A cysteine, the first in a Cys-x-x-Cys motif, sits in a loop at the binding site, near a helix and a second loop that both carry glutamates. The target is an HMA domain-containing protein from Brachyspira, possibly a single domain of it, and the binder is an antibody Fv. All structures and binding effects here are predicted by computation, not measured.

Target: MKNVTIKIKGMGCQNCVKAVTEELSALDGVSKVNVSLENACAEVEYDESKVSTDKMLDTIKELEYEPSL

Starting design: VH: EVQLVESGGGLVQPGGSLRLSCAASGFTIYNYNMHWVRQAPGKGLEWVAYIFTLNGDTYYADSVKGRFTISADTSKNTAYLQMNSLRAEDTAVYYCARDADDSELGEYSSFYFLYWGQGTLVTVSS VL: DIQMTQSPSSLSASVGDRVTITCRASQSISDYLAWYQQKPGKAPKLLIYSASYLLSGVPSRFSGSRSGTDFTLTISSLQPEDFATYYCQQSRVRSKTFGQGTKVEIK

Co-folded model of the target and the binder:
Amino acid sequence: MKNVTIKIKGMGCQNCVKAVTEELSALDGVSKVNVSLENACAEVEYDESKVSTDKMLDTIKELEYEPSL
Amino acid sequence: EVQLVESGGGLVQPGGSLRLSCAASGFTIYNYNMHWVRQAPGKGLEWVAYIFTLNGDTYYADSVKGRFTISADTSKNTAYLQMNSLRAEDTAVYYCARDADDSELGEYSSFYFLYWGQGTLVTVSS
Amino acid sequence: DIQMTQSPSSLSASVGDRVTITCRASQSISDYLAWYQQKPGKAPKLLIYSASYLLSGVPSRFSGSRSGTDFTLTISSLQPEDFATYYCQQSRVRSKTFGQGTKVEIK
């Protein structure tokens, strides 16, 4: 299990947080997601053998937000 | 009571510029998304842009990207839309709108436009 | 952008009729959908959020539902004050899109 912090530009509300949380949590290999509107980031605990950070970034981009590491 | 009052609309020639203002009262705009939504005469609603006043993040519809700039001055409790390189298709009533927050709609709150101004008409015509 | 296809574009109905308006999203938007009412010369008013939740103060004759990417606004017994144009709006992604609107006319 690894941890990553993903910076997310453009989250302006709790529905953004909810949507990002739901989509990241649905990825196979993600065990814990904490999305912070105040800190503009997602903290993700994951199994690197099952999911990549690139997949997490792509998932957030599909919601039209601007993620980075 | 929450109120949003738009101003700055008027008649302008194609290629011209206008700046719209949205004066807020009954709340402090800091830490809210402020939006512009427009409606061409006889047509439907089109979202234009937002600014998240906490960190200044902005986002624009493709139809206005590069020509319009949304901004906010929290000390004046006012959001702005700078419109440049105006075209006939930009003719519309421009509404300012604010998202609901958690105290208003709970965990379902944001991106639902709970408060709207009365609108200001922008006419782009020769 | 997520396309929101609203139908019908207009309808006429009598007071007391049941009215149904539909909105289809071009992709999944979960329950991130709102319905607005707009009367001539006025700003839109939020009626329903998160597909099915009535805003406080909205009459109970209004209801919203979701089936997959299809969303429905229902007015169970149309009243004269319900003459208006109705819009759906998706809030799933950062950009927002509205349906084209449905004009409801009272006969």

Numbering is sequential along each chain, and residues without a chain label are the target's. At the start, heavy-chain CDR-H2 meets the Gly10 loop, and CDR-H3 lies around Cys13 and Asn15. The light chain spans the helix from Asn15 to Glu23 and the stretch from Leu63 to Glu66.

Trial 1, heavy-chain D57G/D102G, is predicted to reduce binding relative to the start. Heavy-chain Asp57 rests on Lys9 and Gly10 and hydrogen-bonds to the Gly10 backbone, while heavy-chain Asp102 lies against Gln14. The glycines keep none of this, and a new contact from light-chain Arg94 to Gly10 apparently cannot compensate. The start remains the working design, which changes only when a variant beats it.

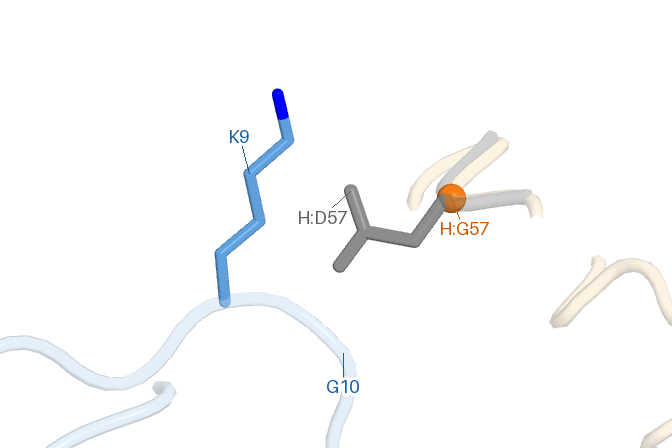
Heavy-chain D57G beside Lys9 and Gly10, with the old side chain gray, the new one orange and target residues blue. Dashes in these pictures mark polar contacts in a single prediction; the text follows the consensus of the predictions, so the two can differ.

Trial 2, heavy-chain F111P with light-chain Y32F, is probably a better binder by prediction. Light-chain Phe32 gives up the hydroxyl's bond to Glu22 but still covers Asn15, Lys18 and Ala19. Heavy-chain Pro111 keeps Cys13 and trades Cys16 for Asn15. Proline may also stiffen the loop, though neither substitution is isolated. Both enter the working design.

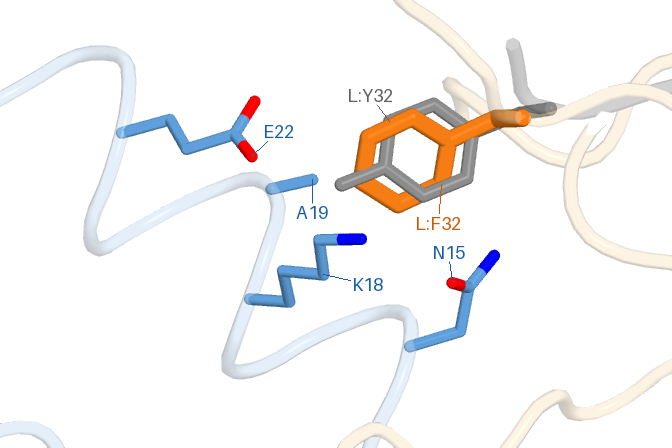
Light-chain Y32F with Asn15, Lys18, Ala19 and Glu22.

After heavy-chain D57E/Y108Q in trial 3, the computed affinity is lower. Heavy-chain Glu57 retains Lys9 and the backbone hydrogen bond but no longer nestles against Gly10, perhaps because it is longer. Heavy-chain Gln108 only grazes Asn15 and Lys18, where the tyrosine has no lasting contact. Heavy-chain Ser109 gains a backbone bond to Asn15, so the contacts explain the loss only partly.

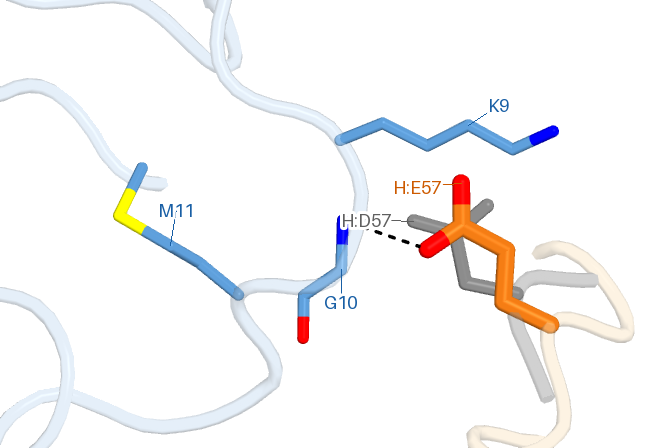
Heavy-chain D57E with Lys9, Gly10 and Met11.

With heavy-chain F52N/D99N and light-chain V93T, trial 4 is expected to grip far more loosely than the working design. Heavy-chain Asn52 skims Gly12 where the phenylalanine presses on it, and heavy-chain Asn33 loses its bond to that backbone. Heavy-chain Asn99 drops a faint contact with Cys13. Light-chain Thr93 keeps Leu63 and Glu64, but brings a polar group near the leucine. The blame cannot be divided here.

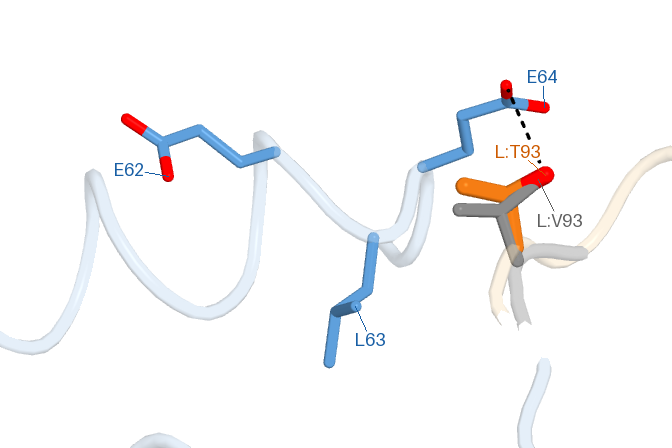
Light-chain V93T with Glu62, Leu63 and Glu64.

In trial 5, heavy-chain F52E/D57Y with light-chain R92M, modelled engagement wanes. Light-chain Met92 still reaches Glu23 and Leu63, but loses Ala19 and, being neutral, the arginine's salt bridges to Glu22 and Glu23. Heavy-chain Glu52 meets Gly10 instead of Gly12, and heavy-chain Tyr57 keeps only Lys9. Lost charge pairing plausibly contributes, despite a new contact between heavy-chain Tyr112 and Asn15.

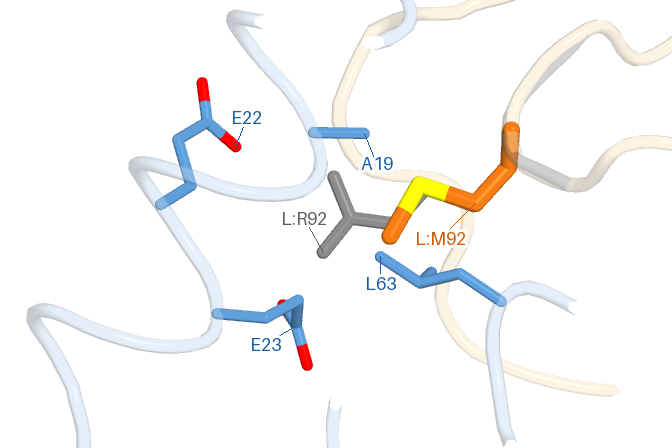
Light-chain R92M with Ala19, Glu22, Glu23 and Leu63.

Trial 6, heavy-chain D57Q with light-chain S91Q, greatly reduces predicted binding. Heavy-chain Gln57 stays against Lys9 and Gly10 without the backbone hydrogen bond, and light-chain Gln91 loses the serine's slight touch on Asn15. Glutamine may be too bulky there, but these small contact changes do not account for so large a drop.

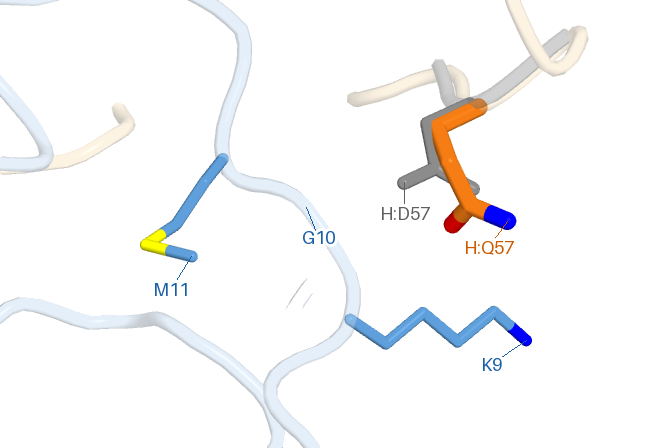
Heavy-chain D57Q with Lys9, Gly10 and Met11.

Trial 7, heavy-chain F52I with light-chain R92H/R94S, is computed to be a far worse binder. The variant cannot be placed reliably, so its contacts are unknown. In the working design, light-chain Arg94 bonds to the backbones of Leu63 and Glu64, lies along Glu64 and Tyr65, and pairs with Glu66. Removing both arginines probably leaves the acidic surface poorly matched, and the ring over Gly12 goes too.

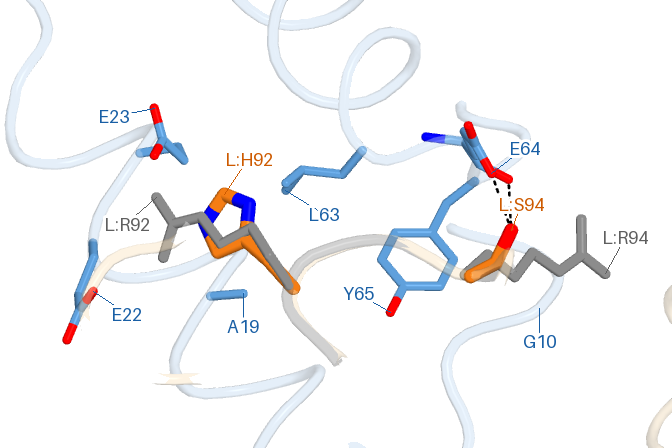
Light-chain R92H/R94S with Ala19, Glu22, Glu23, Leu63, Glu64 and Tyr65.

After heavy-chain S109G and light-chain F32L in trial 8, predicted affinity is lower. Light-chain Leu32 holds Asn15 but not Lys18 or Ala19, and light-chain Arg92 also leaves Ala19. Heavy-chain Gly109 loses only glancing contacts with Gln14 and Asn15. A flat ring seems to cover this helix better than a shorter, branched side chain.

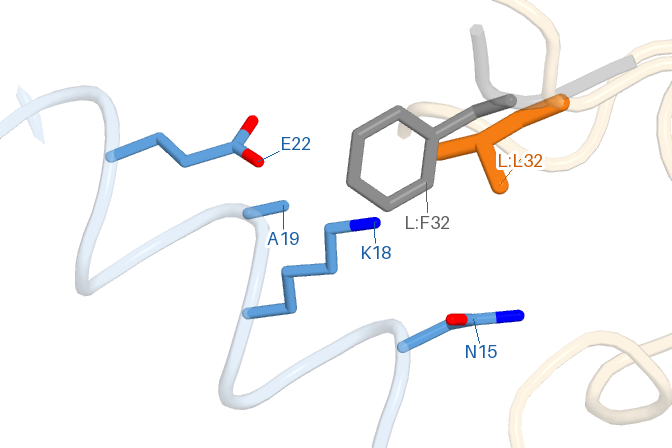
Light-chain F32L with Asn15, Lys18, Ala19 and Glu22.

With heavy-chain S110G and light-chain S95R, trial 9 is expected to grip more tightly. Light-chain Arg95 replaces the serine's hydrogen bonds to Glu64 with packing and a salt bridge. Heavy-chain Gly110 brushes Cys13 and Asn15, where serine has no steady partner, while heavy-chain Pro111 leaves Cys13. Heavy-chain Tyr59 now bonds to Glu64, and heavy-chain Glu107 pairs with Lys18. Better charge matching is a likely explanation, possibly helped by glycine's flexibility. Both substitutions are carried forward.

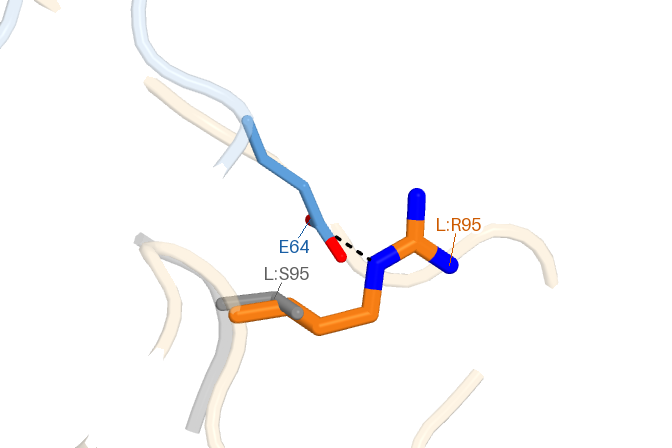
Light-chain S95R with Glu64.

In trial 10, heavy-chain G106R with light-chain R92N/R94E, predicted engagement falls sharply. No dependable pose emerges. The partners of Glu22, Glu23 and Glu66 are gone, and light-chain Glu94 would probably repel the last of these. The added arginine, at a position with no steady contact beforehand, does not rescue the design.

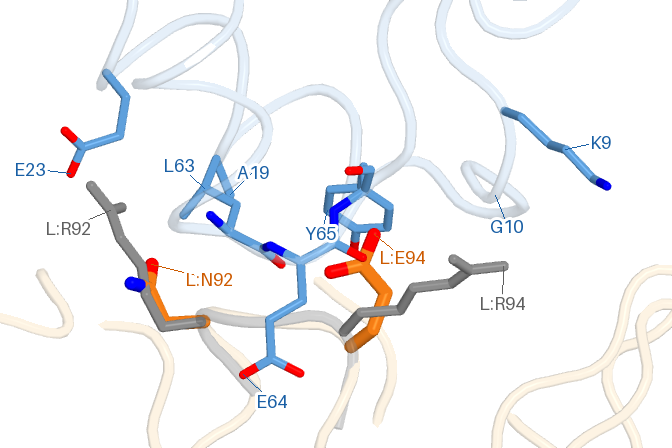
Light-chain R92N/R94E laid onto the earlier design's pose, with Ala19, Glu23, Leu63, Glu64 and Tyr65.

Trial 11, heavy-chain Y50F with light-chain F32L/R94G, greatly reduces modelled binding. The placement is uncertain, so only the removals can be read: the hydroxyl bonded to the Gly10 backbone, the ring over the helix, and the arginine paired with Glu66. Weakening separate parts of the site together may be what unseats the binder.

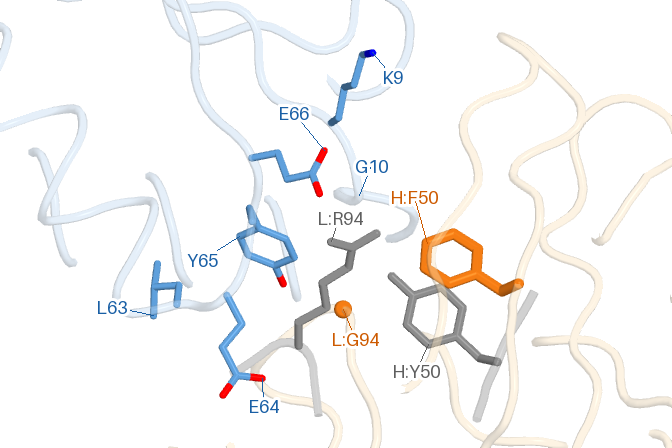
Light-chain R94G and heavy-chain Y50F with Lys9, Gly10 and Leu63 through Glu66.

Trial 12, heavy-chain F52N/S103E with light-chain K96L, is predicted to be a better binder. Heavy-chain Asn52 trades packing on Gly12 for light contact with Met11 and Gly12, and the other substituted positions have no steady contact before or after. Light-chain Ser91 gains a hydrogen bond to Asn15, while heavy-chain Asn33 loses its bond to Gly12. These contacts do not clearly explain the gain. F52N is tolerated here, which suggests that trial 4 suffers from its other substitutions or its different background. All three join the working design.

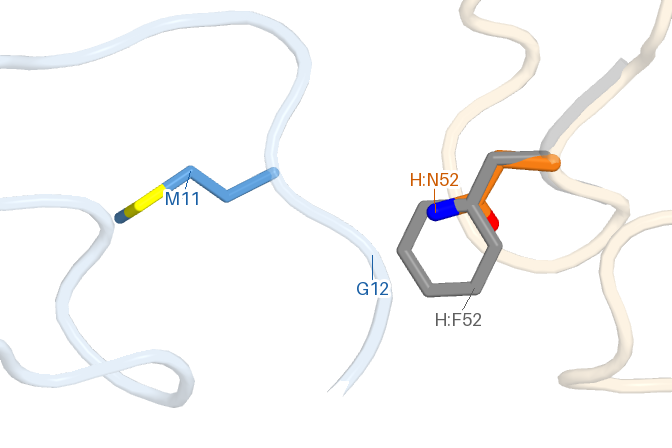
Heavy-chain F52N with Met11 and Gly12.

After heavy-chain G110V and light-chain V93Y in trial 13, computed affinity is far lower. Heavy-chain Val110 firms up contact with Cys13 and Asn15, and light-chain Tyr93 keeps Leu63 but swaps Glu64 for Glu62. Elsewhere, heavy-chain Asp57 leaves Lys9, heavy-chain Ser109 loses its backbone bond to Asn15, and light-chain Phe32 leaves Glu22. Such scattered losses suggest that the added bulk shifts the whole fit.

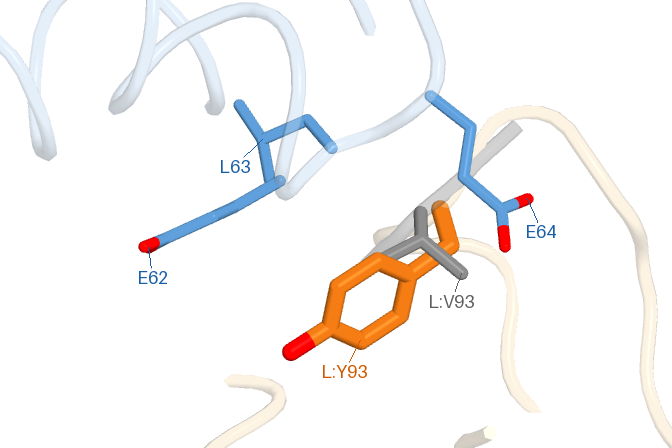
Light-chain V93Y with Glu62, Leu63 and Glu64.

With heavy-chain Y50L and light-chain R92V, trial 14 is expected to grip far more loosely. Its pose is unresolved. Leucine cannot supply the tyrosine's hydrogen bond to Gly10, nor valine the salt bridges to Glu22 and Glu23, so lost polar anchoring is the likely cause.

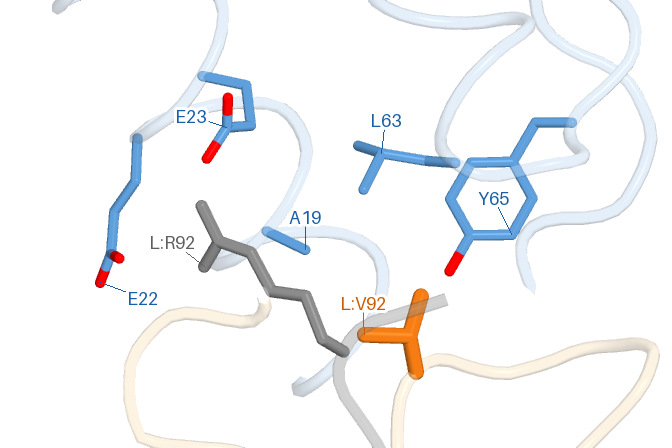
Light-chain R92V with Ala19, Glu22, Glu23, Leu63 and Tyr65.

In trial 15, heavy-chain S109G with light-chain F32W, modelled engagement wanes steeply. Light-chain Trp32 covers Asn15, Lys18 and Ala19 but loses Glu22. Heavy-chain Gly109 lacks the backbone bond to Asn15, heavy-chain Glu107 and Tyr108 lose their salt bridge and packing with Lys18, and heavy-chain Pro111 leaves Asn15. Glycine may loosen CDR-H3, or the larger ring may displace it.

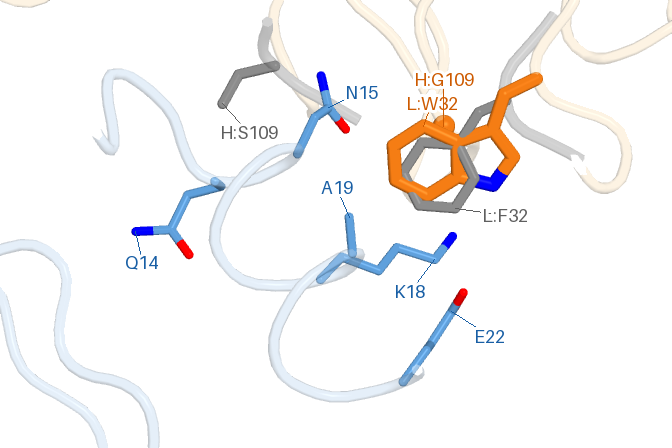
Light-chain F32W and heavy-chain S109G with Gln14, Asn15, Lys18, Ala19 and Glu22.

Trial 16, heavy-chain S109T with light-chain V93D, greatly reduces predicted binding and yields no trustworthy pose. Aspartate puts a negative charge where valine rests on Leu63 and Glu64, which probably suits neither. Threonine's branch could also disturb the serine's backbone bond to Asn15.

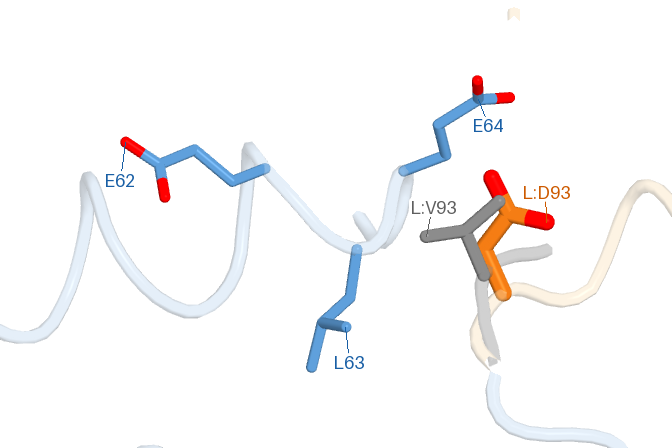
Light-chain V93D with Glu62, Leu63 and Glu64.

Trial 17, light-chain R92K/R94Y, is computed to be a far worse binder, again without a settled placement. Lysine keeps the charge that faces Glu22 and Glu23 but lacks arginine's broad hydrogen-bonding head, and tyrosine cannot form a salt bridge with Glu66. Either could be responsible.

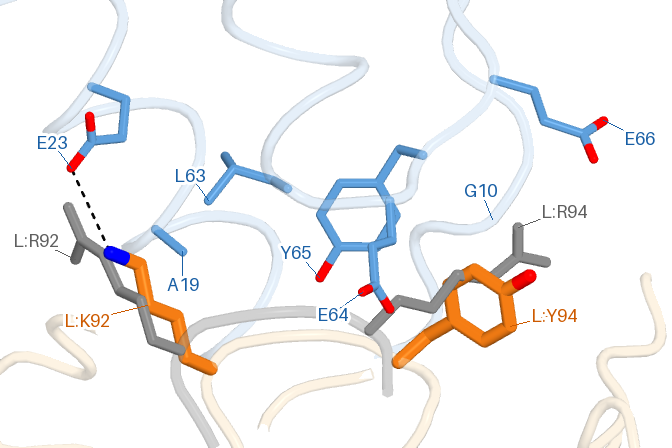
Light-chain R92K/R94Y with Ala19, Glu23 and Leu63 through Glu66.

The best design comes from trial 12 and is predicted to bind far better than the start, with a confidently modelled interface. It carries heavy-chain F52N/S103E/S110G/F111P and light-chain Y32F/S95R/K96L.

Final design: VH: EVQLVESGGGLVQPGGSLRLSCAASGFTIYNYNMHWVRQAPGKGLEWVAYINTLNGDTYYADSVKGRFTISADTSKNTAYLQMNSLRAEDTAVYYCARDADDEELGEYSGPYFLYWGQGTLVTVSS VL: DIQMTQSPSSLSASVGDRVTITCRASQSISDFLAWYQQKPGKAPKLLIYSASYLLSGVPSRFSGSRSGTDFTLTISSLQPEDFATYYCQQSRVRRLTFGQGTKVEIK

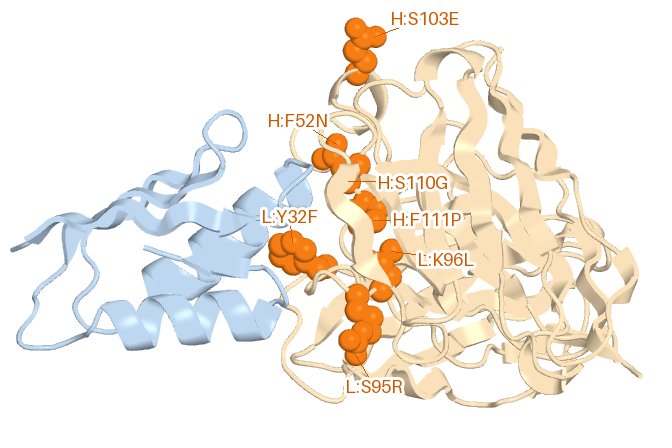
The final complex, with the target pale blue, the binder pale orange and side chains that differ from the start as orange spheres.

Because substitutions always come in groups, preferences at single positions are inferences. The predictions favor a positively charged CDR-L3 against the target's glutamates: light-chain Arg92 for Glu22 and Glu23, light-chain Arg94 for Glu66, and light-chain Arg95 for Glu64. Between them, small, nonpolar light-chain Val93 suits Leu63. On the helix they favor light-chain Phe32 over leucine or tryptophan, along with heavy-chain Glu107 facing Lys18 and heavy-chain Ser109, Gly110 and Pro111 around Asn15. Near Lys9 and Gly10, they favor the hydroxyl of heavy-chain Tyr50 and the short acid of heavy-chain Asp57, while heavy-chain position 52 can do without a ring. They disfavor replacing the CDR-L3 arginines, putting polarity, charge or bulk at light-chain position 93, and changing heavy-chain Ser109 to glycine or threonine.